# Nanobody swaps against a HicB family antitoxin

A methionine stands out from a helix of the target, a Type II toxin-antitoxin system HicB family antitoxin from Gammaproteobacteria. Nonpolar side chains from the starting nanobody surround it, while acidic residues lie elsewhere across the site.

Target sequence: MFDPTEYNITIRKVIIDGESVFEATIKELPDVAEYADSYSEAYELAIDTIETAAAMFAQAGKPFPSPYKQEQDYCATPILGYT

Starting nanobody: QVQLQESGGGLVQAGGSLRLSCAGSGRHFRPLFMAWFRQAPGKEREFVSSIALILNATVYRDSVKGRFTIARDNAANAVYLQMNSLKPEDTAVYYCAAGRREYYYDYWGQGTQVTVSS

Modelled complex:
């Protein structure tokens, strides 16, 4: 089942032309960058781009990239009582 | 405000070549599709070519296939149309269009004249 929220979206504040904006990038779609005035808007644009790109690939008859999985399953659990 | 600006139009003899460019400007302008349309005098505007920017997937009207090439410029919000083996029938005002949905273009340029003389 297709779920755009499973994609690896990175949002950070950057300076472009002297103005502070939020940049959203998508690991699975490295040529994509979205810019907005807030974190939530940048996230919404990234989600919209993933949905639109999936439709583009489907119409072209090409498989759409799956969300990248972590290379290693690592759980950093607080260790109580070893002190 | 989003603005599209075409350039590269002009007068050329049949068999010649021209390269049209289209660049978008404006805060947060990030289209996913860009296209070229053209309109000859007394005719309806017609589709020429489009590109889906993420995967560089291109579409051409049949009459220009093999002669015209649409491609992404190095800038994320720019495209060009390389027009080779031009014919008098290619004479038109060429418009750049852009949007975030396939076949639905929110932004249009003012047009650039291409004239192909025999």

All structures here, and all verdicts on binding, come from computation rather than measurement. Numbering is sequential along each chain, without an antibody scheme.

The methionine is target M56, initially touched by the binder's L32 and F33 in CDR1 and A52, I54 and L55 in CDR2. In CDR3, binder R100 forms salt bridges with target E34 and D48, and binder R101 also pairs with D48. Binder R27 in CDR1 reaches target E19 and D37. Each mutant is compared with its parent, the best design so far.

## 1. Position 54

Against the parent, I to P at position 54 in CDR2 likely wins on predicted binding, by a wide margin. The isoleucine touches target V32, A53 and M56; proline trades V32 for F57. Its ring restricts the backbone and may hold the loop in a shape that suits this nonpolar patch. CDR1 contacts also shift, with binder R27 losing target E19. The mutant becomes the parent.

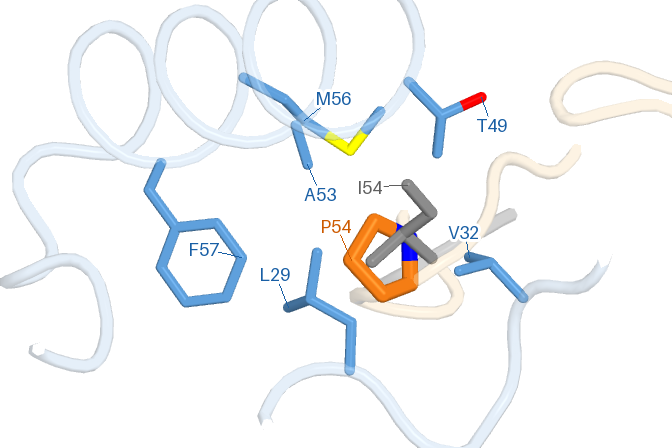
I to P at position 54 near target V32, A53, M56 and F57, with the old side chain gray, the new one orange and target residues blue. In every panel, a dashed line is a polar contact in that particular model; the text counts only contacts that most of the models share.

## 2. Positions 29, 53 and 55

With F to Y at position 29, L to F at 53 and L to R at 55, the interface is predicted to bind far worse. No reliable placement emerges. In the parent, these positions respectively graze target Y35, touch D31, and cover M56 and F57. Charge beside that nonpolar pair may be costly, but no swap is isolated. The parent stays.

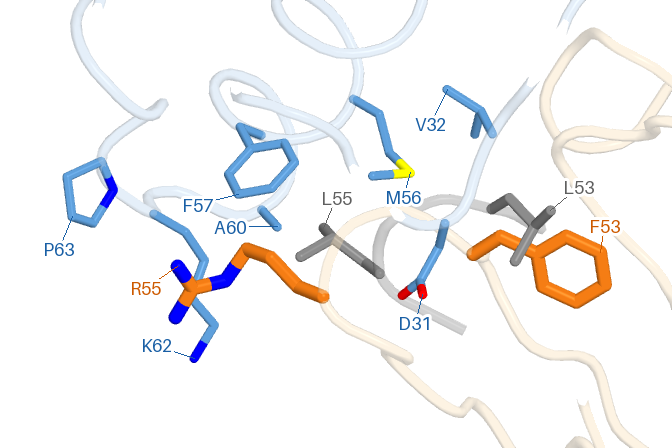
L to R at position 55 and L to F at 53, near target D31, M56 and F57.

## 3. Positions 28, 55 and 100

The mutant combining H to V at position 28, L to D at 55 and R to L at 100 shows a large decrease in predicted affinity. Its position on the target is uncertain. Leucine cannot reproduce the arginine's salt bridges to target E34 and D48, and aspartate seems ill suited to target M56 and F57. Either could explain the loss, as could disturbing the histidine's contact with target I16 and Y35.

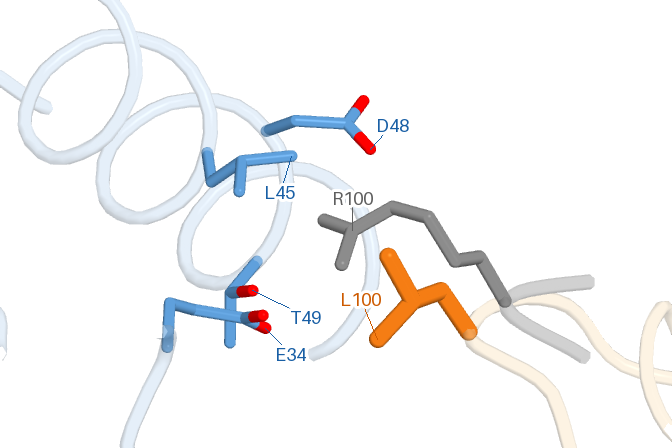
R to L at position 100, near target E34, L45, D48 and T49.

## 4. Positions 52, 53 and 103

After A to S at position 52, L to N at 53 and Y to D at 103, predicted affinity stands above the parent's. Serine keeps the alanine's contact with target M56. Where leucine merely rests against target D31, asparagine hydrogen-bonds to its backbone, although binder R30 loses its own bond there. CDR3 position 103 makes no lasting contact before or after. The asparagine is a plausible contributor, but credit belongs to the set, and all three carry forward.

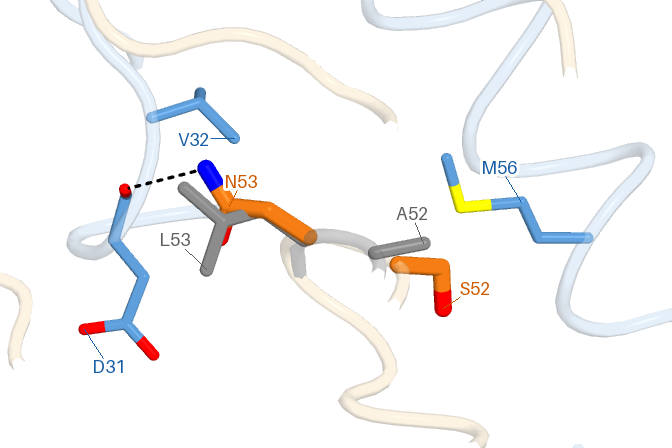
L to N at position 53 and A to S at 52, near target D31, V32 and M56.

## 5. Positions 28, 53 and 100

In simulations of the complex, the mutant with H to F at position 28, N to Y at 53 and R to K at 100 binds far less favorably than the parent. It finds no dependable pose. Tyrosine may be too large to bond to the target D31 backbone as asparagine does. Lysine keeps the charge but lacks arginine's flat guanidinium group, which can bond in several directions. The swaps' effects cannot be separated.

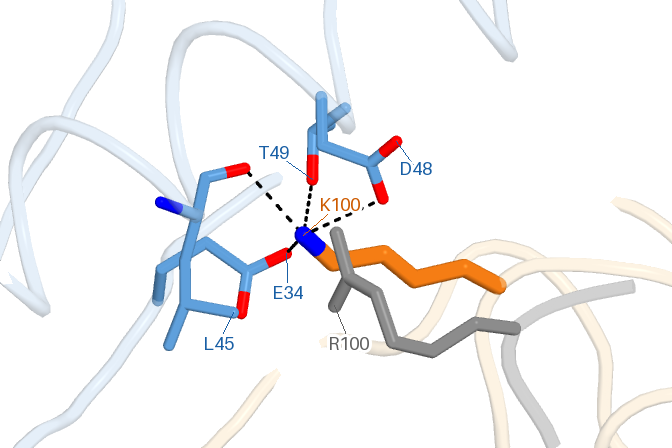
R to K at position 100, near target E34, L45, D48 and T49.

## 6. Positions 28 and 55

After H to M at position 28 and L to A at 55, predicted binding improves. Methionine gives up the histidine's contacts with target I16 and Y35, while binder F29 settles against target A33 and Y35. Alanine still touches target M56 and F57, and its backbone gains a hydrogen bond to target K62. A smaller side chain may let CDR2 sit closer, though neither swap is tested alone. This mutant is the new parent.

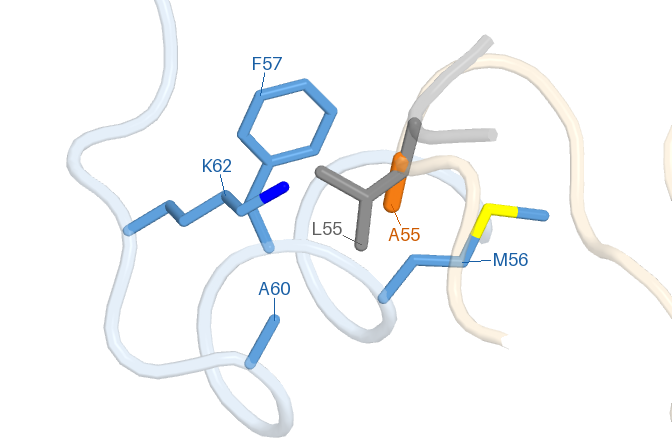
L to A at position 55, near target M56, F57 and K62.

## 7. Positions 30, 32 and 33

Against the parent, R to D at position 30, L to F at 32 and F to L at 33 together likely lose heavily on predicted binding. The complex cannot be placed with confidence. The parent's R30 bonds to the target P30 backbone and touches target D31, which could repel an aspartate. Exchanging leucine and phenylalanine may also spoil the fit along target T49, T52 and M56.

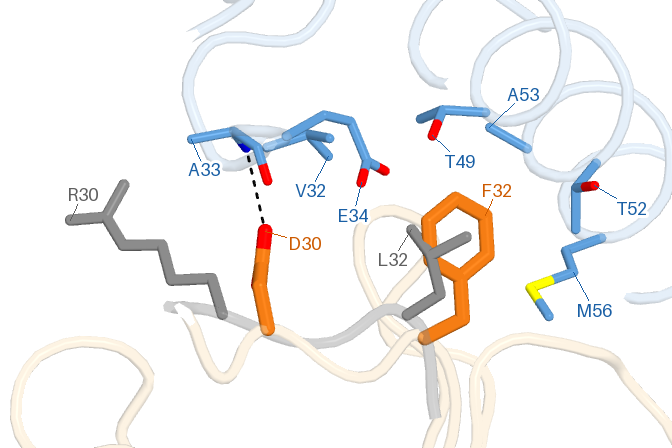
L to F at position 32 and R to D at 30, near target V32, T49, T52 and M56.

## 8. Positions 30 and 53

For the mutant with R to I at position 30 and N to G at 53, the interface is predicted to bind much worse. Isoleucine leans on target V32, and glycine only brushes target M56. The old side chains' hydrogen bonds to the backbone of target P30 and D31 are gone, suggesting that this loop prefers polar partners. The parent is kept.

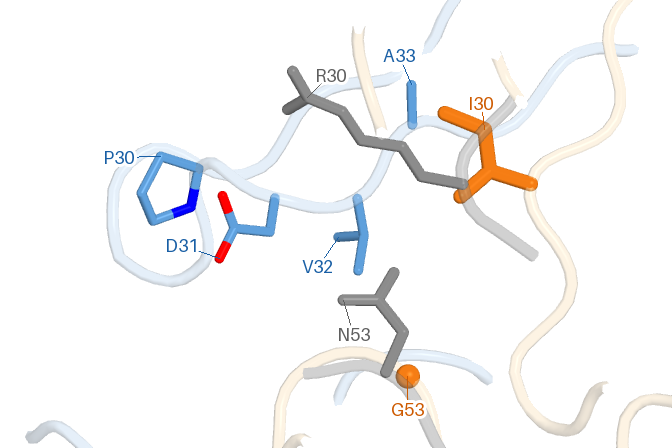
R to I at position 30 and N to G at 53, near target P30, D31 and V32.

## 9. Position 54

With P to L at position 54, predicted affinity decreases sharply. The parent's proline meets target V32, A53 and F57, whereas leucine meets T52, A53 and M56. Binder R27 and F29 also come away from target Y35. Since leucine, like the original isoleucine, is amply nonpolar, proline's advantage probably lies in shape or rigidity.

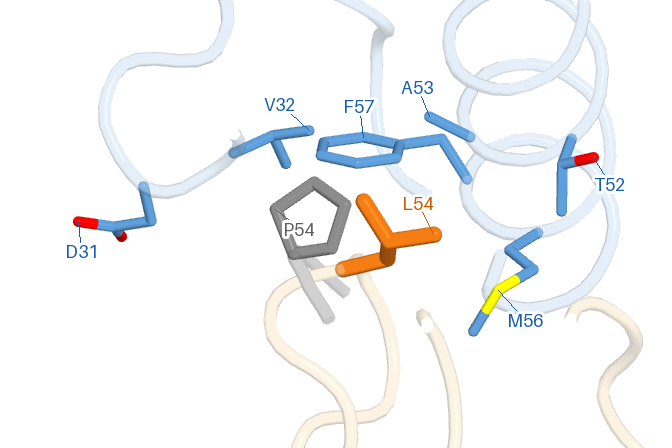
P to L at position 54, near target V32, T52, A53, M56 and F57.

## 10. Positions 27, 29 and 100

Predicted affinity after R to Y at position 27, F to M at 29 and R to H at 100 stands far below the parent's. No trustworthy pose results. Tyrosine and a mostly neutral histidine are poor substitutes for arginines paired with target E19, D37, E34 and D48. The ring lying against target A33 and Y35 goes too, so the cause cannot be narrowed down.

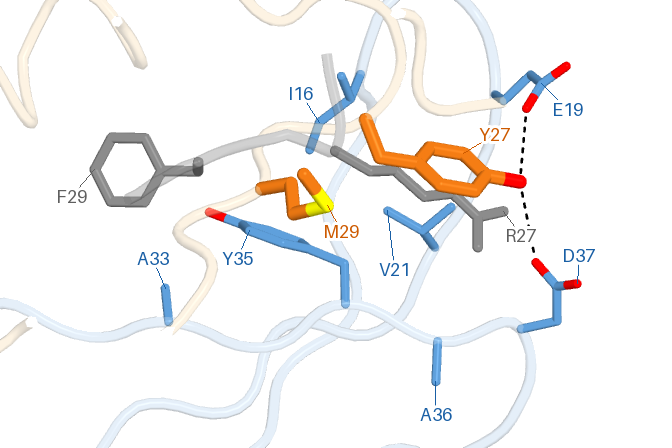
R to Y at position 27 and F to M at 29, near target E19, A33, Y35 and D37.

## 11. Positions 33, 53 and 54

In simulations, the mutant with F to V at position 33, N to S at 53 and P to A at 54 binds much less favorably than the parent. Valine still reaches target M56, but serine lacks the asparagine's bond to target D31. Of the proline's target contacts, alanine keeps only A53. Together, these smaller side chains probably leave the site underfilled.

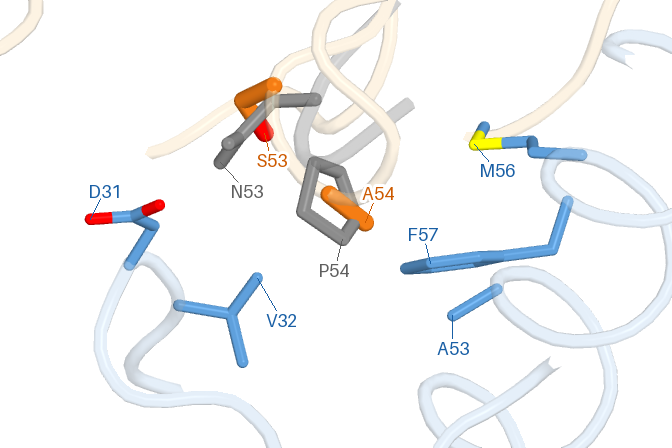
P to A at position 54 and N to S at 53, near target D31, V32, A53 and F57.

## 12. Position 27

After R to P at position 27, predicted binding deteriorates. Proline touches target I16 but forfeits the salt bridges to target E19 and D37. CDR1 rearranges, with binder M28 meeting target I16, V21 and Y35 as binder F29 loses its contacts. The new nonpolar packing apparently does not repay what is lost.

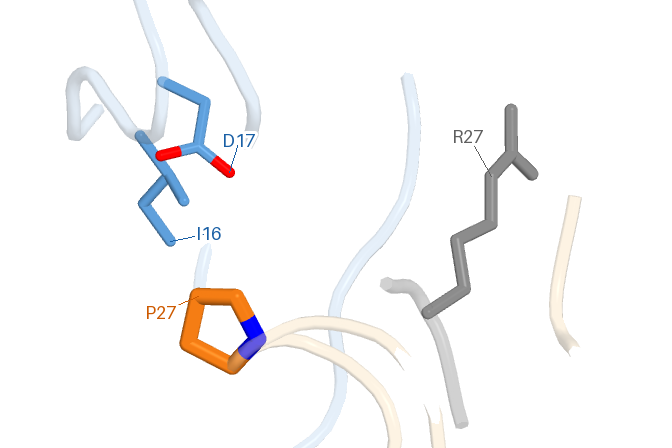
R to P at position 27 near target I16 and D17, with the old binder laid onto the new pose.

## 13. Position 52

Against the parent, S to L at position 52 likely loses on predicted binding, and by a lot. Leucine keeps the serine's contact with target M56 and adds F57. However, binder L32 leaves target M56 and binder P54 leaves target A53. Alanine and serine both fit here, so the extra bulk probably displaces its neighbors.

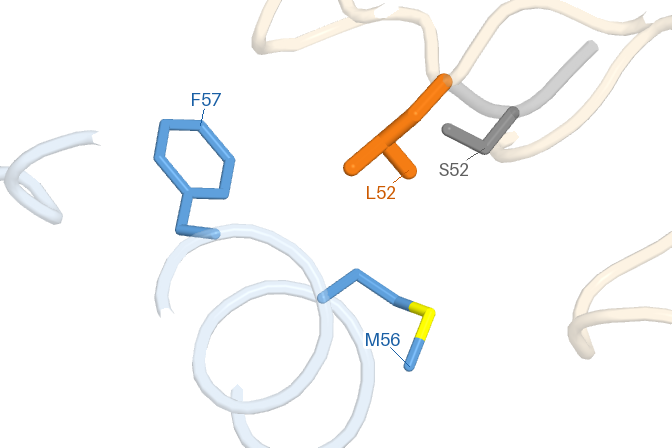
S to L at position 52, near target M56 and F57.

## 14. Positions 26 and 101

With G to P at position 26 and R to K at 101, the interface is predicted to bind worse. The glycine only skims target I16 and D17, but the arginine pairs with target D48 and hydrogen-bonds to target T52. Neither replacement holds a stable contact. Binder R27 also loses target D37, so either loop may be responsible.

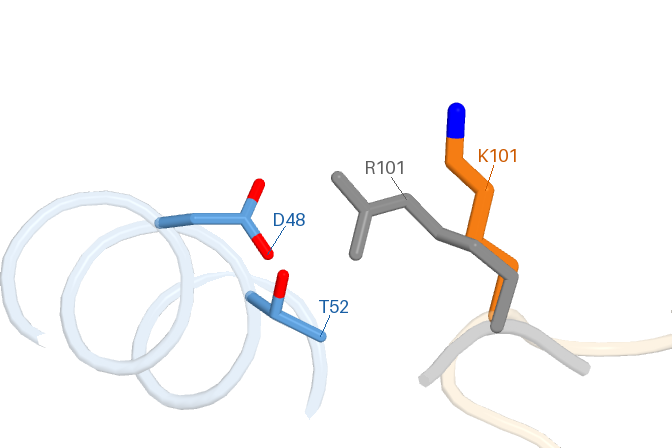
R to K at position 101, near target D48 and T52.

## 15. Positions 54 and 100

The mutant with P to M at position 54 and R to Y at 100 shows a steep decrease in predicted affinity. Its docking is unresolved. A flexible chain replaces the ring beside target V32, A53 and F57, and a neutral side chain replaces the partner of target E34 and D48. Either might suffice.

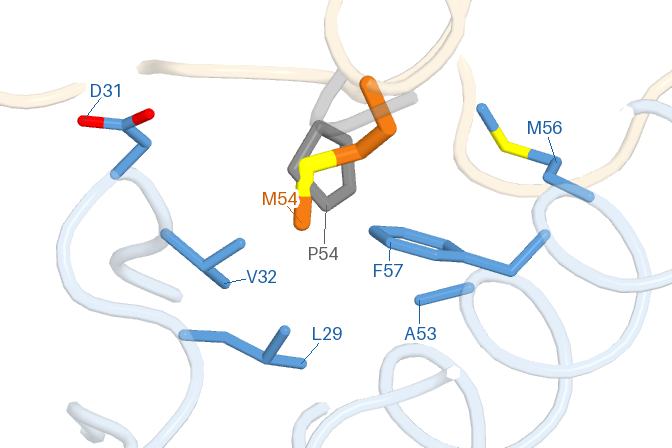
P to M at position 54, near target V32, A53, M56 and F57.

## 16. Position 100

Predicted affinity after R to I at position 100 stands far below the parent's. This swap alone leaves no convincing pose. Beyond its salt bridges, the arginine lies against target L45 and hydrogen-bonds to that residue's backbone and to target T49. Isoleucine offers none of this polar bonding, which suggests that the arginine anchors the complex.

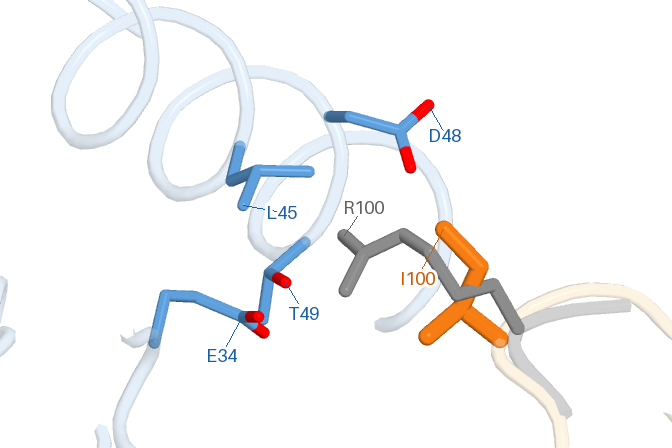
R to I at position 100 near target E34, L45, D48 and T49, with the mutant laid onto the parent's pose.

## 17. Positions 52, 54 and 55

In simulations, the mutant with S to A at position 52, P to I at 54 and A to L at 55 binds far less favorably than the parent. These swaps restore the starting residues. Alanine scarcely reaches target M56, isoleucine exchanges target V32 for M56, and position 55 loses target M56 and the backbone bond to target K62. The result supports the parent's compact CDR2 as a whole.

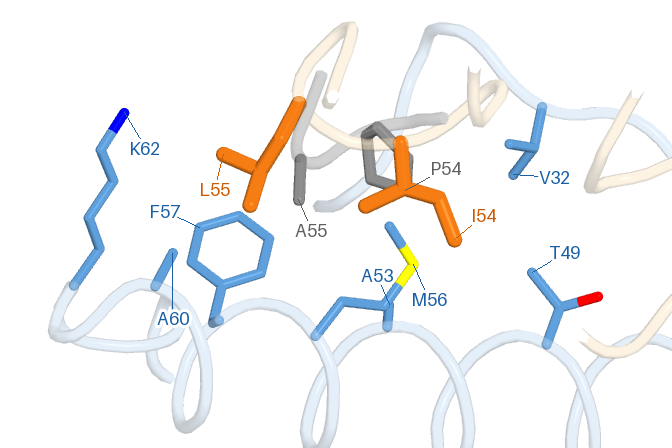
P to I at position 54 and A to L at 55, near target A53, M56, F57 and K62.

## 18. Position 54

After P to Q at position 54, predicted binding deteriorates greatly. The mutant has no well-defined pose. Glutamine is flexible and polar, probably a poor match for the patch of target V32, A53 and F57 that proline occupies.

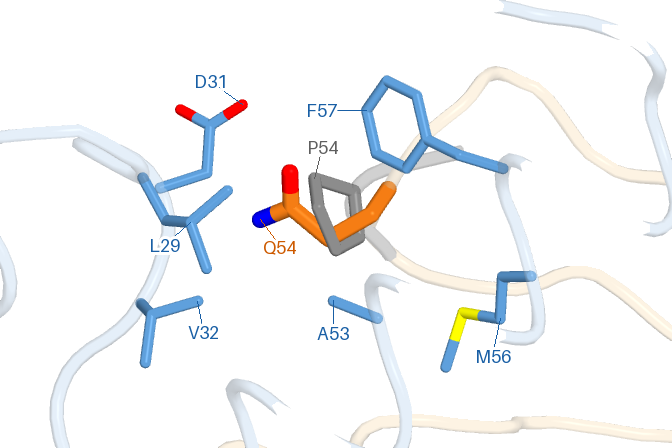
P to Q at position 54, near target V32, A53, M56 and F57.

## What the target favors

The best design is mutant 6, which differs from the start at binder M28, S52, N53, P54, A55 and D103. It is predicted to bind far better than the start, with a confidently modelled interface.

Final nanobody: QVQLQESGGGLVQAGGSLRLSCAGSGRMFRPLFMAWFRQAPGKEREFVSSISNPANATVYRDSVKGRFTIARDNAANAVYLQMNSLKPEDTAVYYCAAGRREDYYDYWGQGTQVTVSS

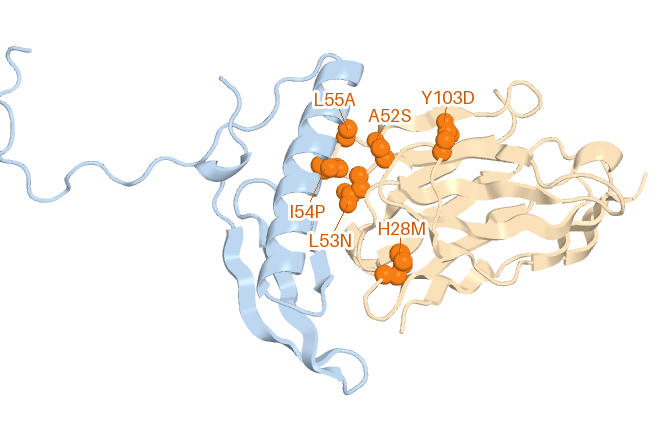
The final complex, with the target pale blue, the binder pale orange and side chains that differ from the start as orange spheres.

Around target M56 and F57, the predictions favor a compact CDR2: proline at binder position 54, a small side chain at 52 and, on less direct evidence, alanine at 55. Binder L32 and F33 complete the nonpolar cover. Beside the loop holding target P30 and D31, they favor hydrogen-bonding side chains, binder R30 and N53, though these are only changed in combinations.

For the target's acidic residues, the predictions favor arginine, most clearly at binder position 100 facing E34 and D48, then at 27 facing E19 and D37, and more tentatively at 101. Binder F29 supplies a ring against target Y35, while M28 and D103 have no demonstrated role of their own.

The swaps to avoid are those that replace P54, add bulk at 52 or remove the arginines' polar bonds. Charge at 55 and lysine in place of either CDR3 arginine are also suspect, although each appears only alongside other swaps.